Nanobody mutations against an anti-anti-sigma factor from Silvimonas

A histidine on a loop just past a helix was the landmark of this site on the target, an anti-anti-sigma factor from Silvimonas. Near it lay an aspartate on the helix and an exposed strand from the start of the chain. The binder was a nanobody of 126 residues. None of the structures or binding effects described here was measured; all came from a computer model's predictions.

Target sequence: MQAILELAQPVAHIRLAGHFTWEGQRSFRQVTQDMLGHADIEAIHFDLARVESMDSTALGMLLLLHERAPGRAIVLHGLRADIREMVDIANTGGIFELR

Starting nanobody: QVQLVESGGGLVQAGGSLRLSCAASGRTDGVKATGWFRQAQGKEREFVATINENGTIIYYTNSVKGRFTISRDDATNTVYLQMNSLKPEDTAIYYCAATLNGNSYYWRGKGAYDYWGQGTQVTVSS

Residues were numbered sequentially along each chain, without an antibody numbering scheme. In the starting model, the nanobody's CDR2 and adjoining framework ran along the target's strand, with Thr56, Ile58 and Tyr60 forming backbone hydrogen bonds to target Leu5 and Leu7. Binder Ile57 and Tyr59 reached toward the target's helix and loop. From CDR3, Ser104 hydrogen-bonded to target Asp34 and Arg108 to target Gln9. Each trial mutated the nanobody and was compared with the parent, meaning the best design up to that point.

Trial 1 put methionine in place of Ile58 and glutamine in place of Ser104. Besides its backbone bonds, Ile58 had rested against target Glu6, while Ser104 had bonded to Asp34. Predicted binding was greatly reduced. The model could not place the variant with confidence, so no new contacts could be read. Glutamine may have been too long for the serine's spot, but the two mutations could not be judged separately.

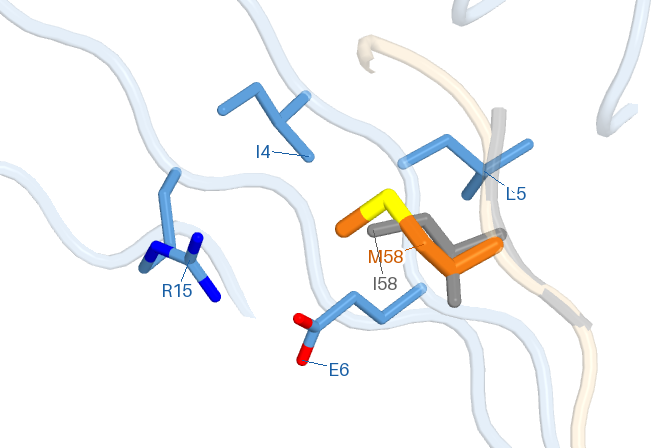
Methionine (orange) in place of Ile58 (gray), overlaid on the parent's pose, with target Ile4, Leu5, Glu6 and Arg15 in blue. Here and below, any dashes link polar atoms that lie close in one sampled model; a bond that most other predictions lack is treated as absent in the text.

Trial 2 tested leucine in place of Ile57, a CDR2 residue nestled against target Leu5, Val31 and Asp34, where strand and helix met. The mutation was expected to hurt badly, and no reliable pose emerged. Leucine has the same size and a similarly greasy character, so shape was the likely issue. Isoleucine branches next to the backbone, which suits a strand and may have fitted this cleft better.

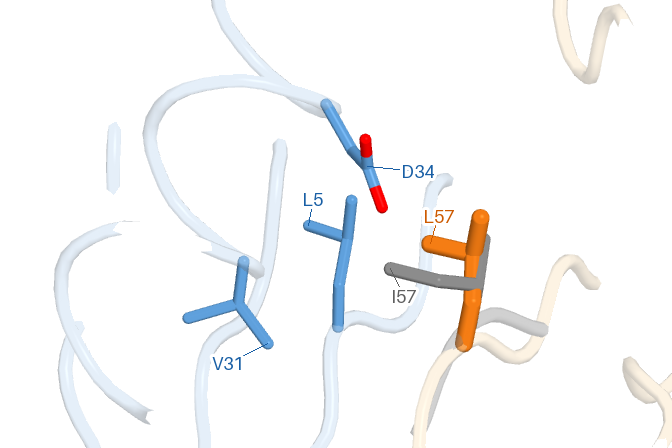
Leucine in place of Ile57, with target Leu5, Val31 and Asp34.

Trial 3 placed arginine at the position of Ile58, whose side chain had lain against target Glu6. Predicted binding improved, and the variant became the parent. Arg58 kept the backbone bonds to Leu5 and Leu7, lay along Ile4 and Glu6, and formed a salt bridge with Glu6. Binder Tyr60 also came to rest on Glu6. Pairing with the acid probably explained the gain, and seemed to outweigh the closeness of the target's own positive Arg15.

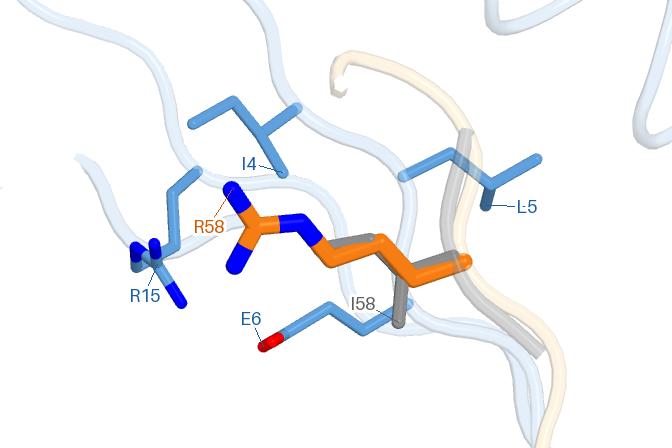
Arginine in place of Ile58, with target Ile4, Leu5, Glu6 and Arg15.

Trial 4 introduced lysine in place of Ile57, which in the new parent pressed mainly on target Asp34. The result was a steep drop in predicted binding, with no trustworthy pose. Although lysine could in principle pair with the aspartate, the position also lay near Leu5 and Val31. A flexible, charged chain was probably a poor substitute for compact hydrocarbon there.

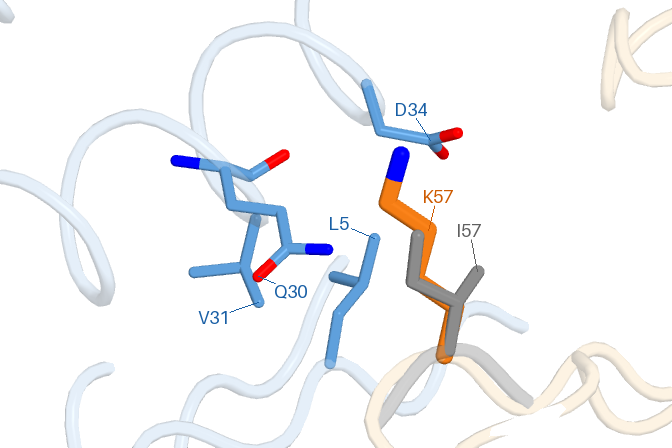
Lysine in place of Ile57, overlaid on the parent's pose, with target Leu5, Gln30, Val31 and Asp34.

Trial 5 tried arginine in place of the same Ile57, again replacing its contact with target Asp34. Predicted binding fell far below the parent's, and the placement of the nanobody was uncertain. Together with leucine and lysine, this suggested that the position needed isoleucine's particular shape, and that a nearby acid did not by itself make a positive charge useful.

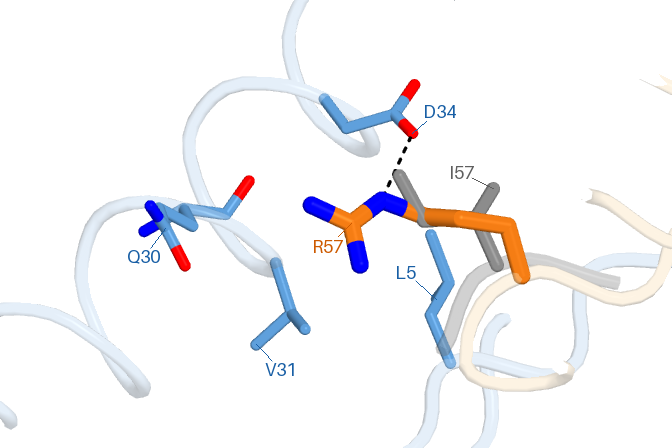
Arginine in place of Ile57, with target Leu5, Gln30, Val31 and Asp34.

Trial 6 combined two CDR3 mutations, leucine in place of Ser104 and serine in place of Tyr105. Ser104 had hydrogen-bonded to target Asp34, and Tyr105 had only grazed Gly37 and His38. The pair was expected to hurt binding. Leu104 leaned on Asp34 and His38, while Ser105 just brushed His38. Binder Tyr59 traded its hydrogen bond to Asp34 for one to Gln9, and Arg108 lost a salt bridge that it made with target Asp40 in the parent. The added packing apparently did not repay the lost polar contacts, though neither mutation could be singled out.

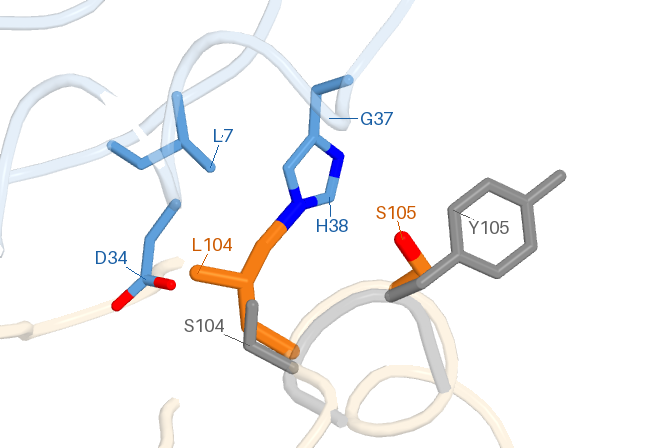
Leucine in place of Ser104 and serine in place of Tyr105, with target Leu7, Asp34, Gly37 and His38.

Trial 7 put histidine in place of both Arg58, the salt-bridge partner of target Glu6, and Ser104, the hydrogen-bond partner of Asp34. Predicted binding was sharply reduced, and the model settled on no convincing arrangement. Histidine is shorter than arginine and mostly uncharged, yet much bulkier than serine, so either mutation or both could have been responsible.

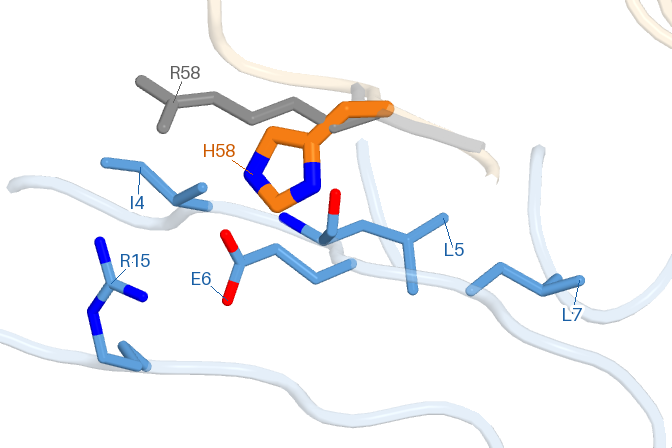
Histidine in place of Arg58, overlaid on the parent's pose, with target Ile4, Leu5, Glu6, Leu7 and Arg15.

Trial 8 examined histidine in place of Thr56, a CDR2 residue that met the target through a backbone hydrogen bond to Leu5. Predicted binding was essentially unchanged, and the parent was retained. His56 made the same bond and added no contact of its own. The position seemed to have room for a ring without drawing any benefit from this one.

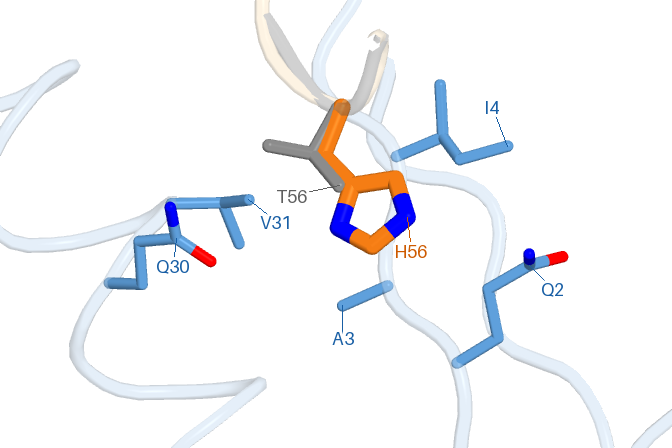
Histidine in place of Thr56, with target Gln2, Ala3, Ile4, Gln30 and Val31.

Trial 9 used glutamate in place of Tyr59. This CDR2 tyrosine had lain against target Leu7 and His38 and hydrogen-bonded to Asp34 and His38. A large loss of predicted binding followed, leaving no dependable pose. Glutamate removed the aromatic surface and would have brought a negative charge near Asp34, both plausible causes.

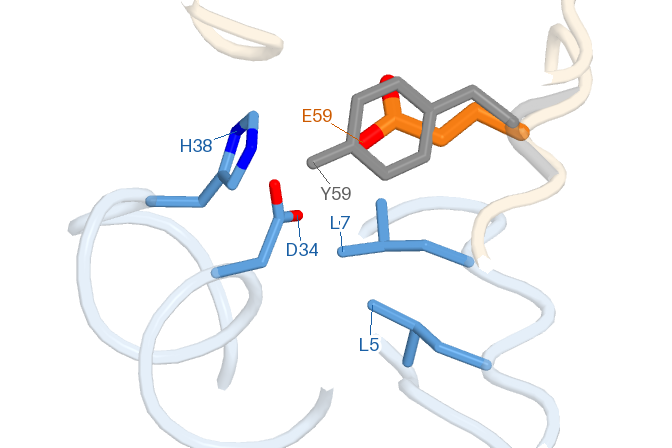
Glutamate in place of Tyr59, overlaid on the parent's pose, with target Leu5, Leu7, Asp34 and His38.

Trial 10 had alanine in place of Ser104, removing only the hydroxyl that bonded to target Asp34. This was expected to hurt severely, and the complex could not be modelled with confidence. Since alanine adds no bulk, the hydroxyl itself appeared to matter. Every earlier variant at this position had also lacked it, and the milder loss with leucine might have reflected some compensation from packing or from its partner mutation.

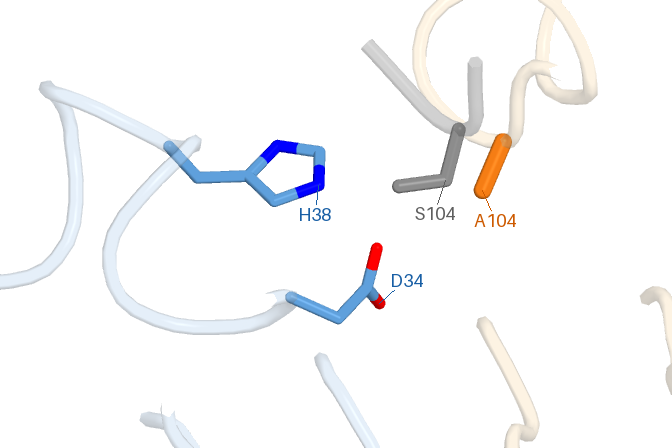
Alanine in place of Ser104, with target Asp34 and His38.

Trial 11 brought in isoleucine in place of Thr56, whose contact was the backbone bond to target Leu5. The mutation was expected to help, and it was carried forward alongside Arg58. Ile56 kept that bond, and the differences appeared elsewhere. Binder Tyr59 gave up its hydrogen bonds to Asp34 and His38, instead touching and bonding to Gln9, while Ser104 gained a bond to His38. Isoleucine keeps threonine's strand-friendly branching, which histidine lacks, and adds hydrocarbon near the helix. That may have settled the interface differently, but the contacts offered no direct explanation.

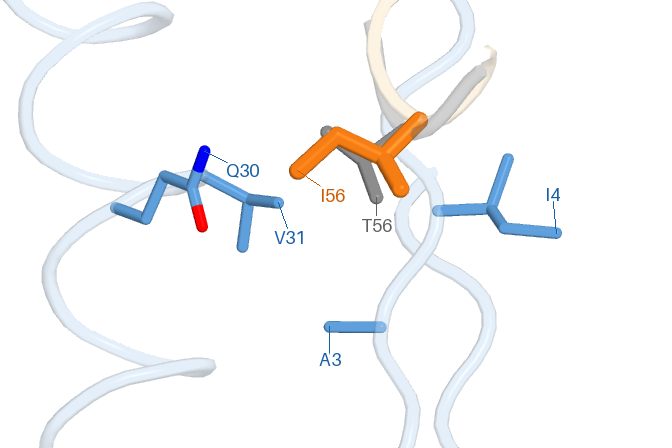
Isoleucine in place of Thr56, with target Ala3, Ile4, Gln30 and Val31.

Trial 12 paired leucine in place of Asn54 with valine in place of Tyr105. Asn54, in CDR2, had scarcely reached target Gln30, and Tyr105 by now rested on His38. Predicted binding was improved, and both mutations joined the parent. Leu54 remained marginal to the interface, Val105 sat against both Gly37 and His38, and Arg108 no longer packed against Gln9. A compact hydrophobic side chain may have fitted the end of the helix more snugly, although neither mutation was tested alone.

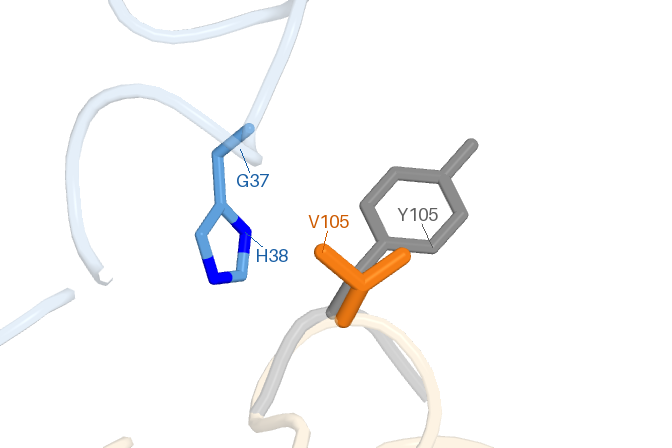
Valine in place of Tyr105, with target Gly37 and His38.

Trial 13 set glutamate in place of Arg58, which had lain along target Ile4 and formed the salt bridge with Glu6. Predicted binding dropped heavily, and no credible pose was found. The reversal would have put two acids side by side, and any attraction to target Arg15 evidently did not compensate. With neutral isoleucine tolerated and arginine preferred, Glu6 seemed to set the charge preference here.

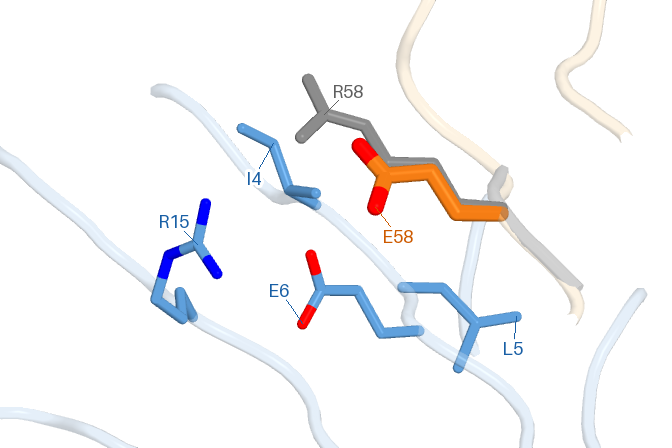
Glutamate in place of Arg58, overlaid on the parent's pose, with target Ile4, Leu5, Glu6 and Arg15.

Trial 14 tested histidine in place of Gly102, a CDR3 residue in only faint contact with target Asp34. The variant's predicted binding was much reduced. His102 made no consistent contact with the target, and Val105 lost its hold on His38. Glycine can adopt backbone angles that other residues resist, so the mutation may have reshaped the loop carrying Ser104 and Val105.

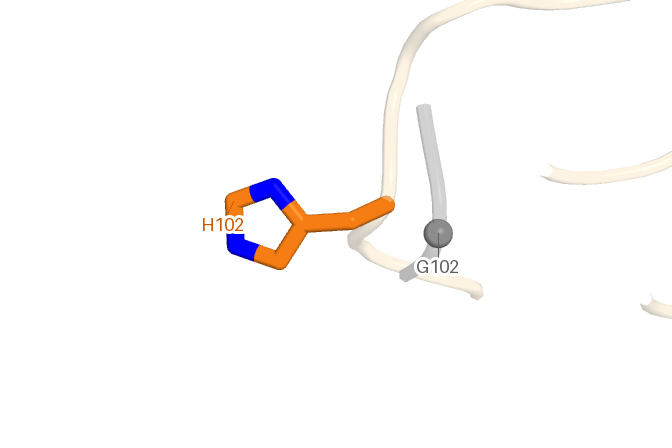
Histidine in place of Gly102, with no target residue near enough to be drawn.

Trial 15 joined serine in place of Gly102 with histidine in place of Arg108. The glycine had skimmed target Asp34, while the arginine had made a hydrogen bond to Gln9 and the salt bridge to Asp40. Together they were expected to hurt a great deal. Neither new residue stayed in touch with the target, and Val105 slipped off Gly37. An altered loop and the loss of arginine's contacts could both have contributed.

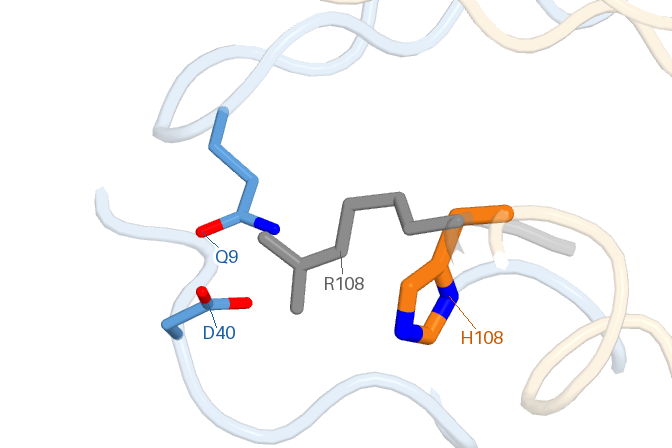
Histidine in place of Arg108, with target Gln9 and Asp40.

Trial 16 put threonine in place of Arg108, the partner of target Gln9 and Asp40. Predicted binding was reduced. Thr108 found no lasting contact, and Val105 left Gly37. Binder Ile57 regained contact with Leu5 and Val31, and Tyr59 its bond to Asp34, but these were not enough. Like histidine, threonine probably lacked the reach and charge to engage the target's loop residues.

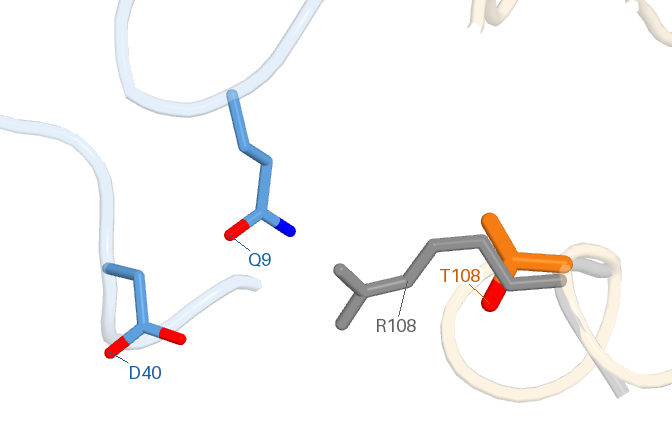
Threonine in place of Arg108, with target Gln9 and Asp40.

The best design was the one from trial 12, carrying Leu54, Ile56, Arg58 and Val105. Its predicted binding was greatly improved over the start, and its interface was modelled with confidence. In that model, Ile56 also rested against target Gln30.

Best nanobody: QVQLVESGGGLVQAGGSLRLSCAASGRTDGVKATGWFRQAQGKEREFVATINELGIIRYYTNSVKGRFTISRDDATNTVYLQMNSLKPEDTAIYYCAATLNGNSVYWRGKGAYDYWGQGTQVTVSS

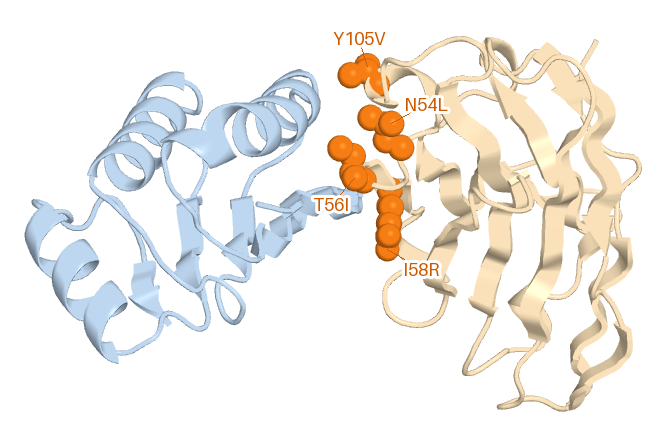
The final complex, with the target in pale blue, the nanobody in pale orange and the side chains that differ from the start as orange spheres.

For this target, the predictions favored a binder that paired its backbone with the exposed strand at Leu5 and Leu7, through positions 56, 58 and 60. Along that stretch they favored a branched hydrophobic residue at 56, isoleucine specifically at 57, arginine at 58 to meet target Glu6, and tyrosine at 59 against Leu7, Gln9 and His38. Framework Asn62 and Lys65 also touched target Gln9 and Ala8 but were never varied. In CDR3, the preferred residues were glycine at 102, serine at 104 with its hydroxyl bonding to target Asp34 and His38, and arginine at 108 reaching Gln9 and Asp40. Valine at 105 and leucine at 54 were supported only as a pair. The predictions argued against glutamate at 58 or 59, leucine or a long basic residue at 57, added bulk at 102, removal of the hydroxyl at 104, and a shorter side chain at 108.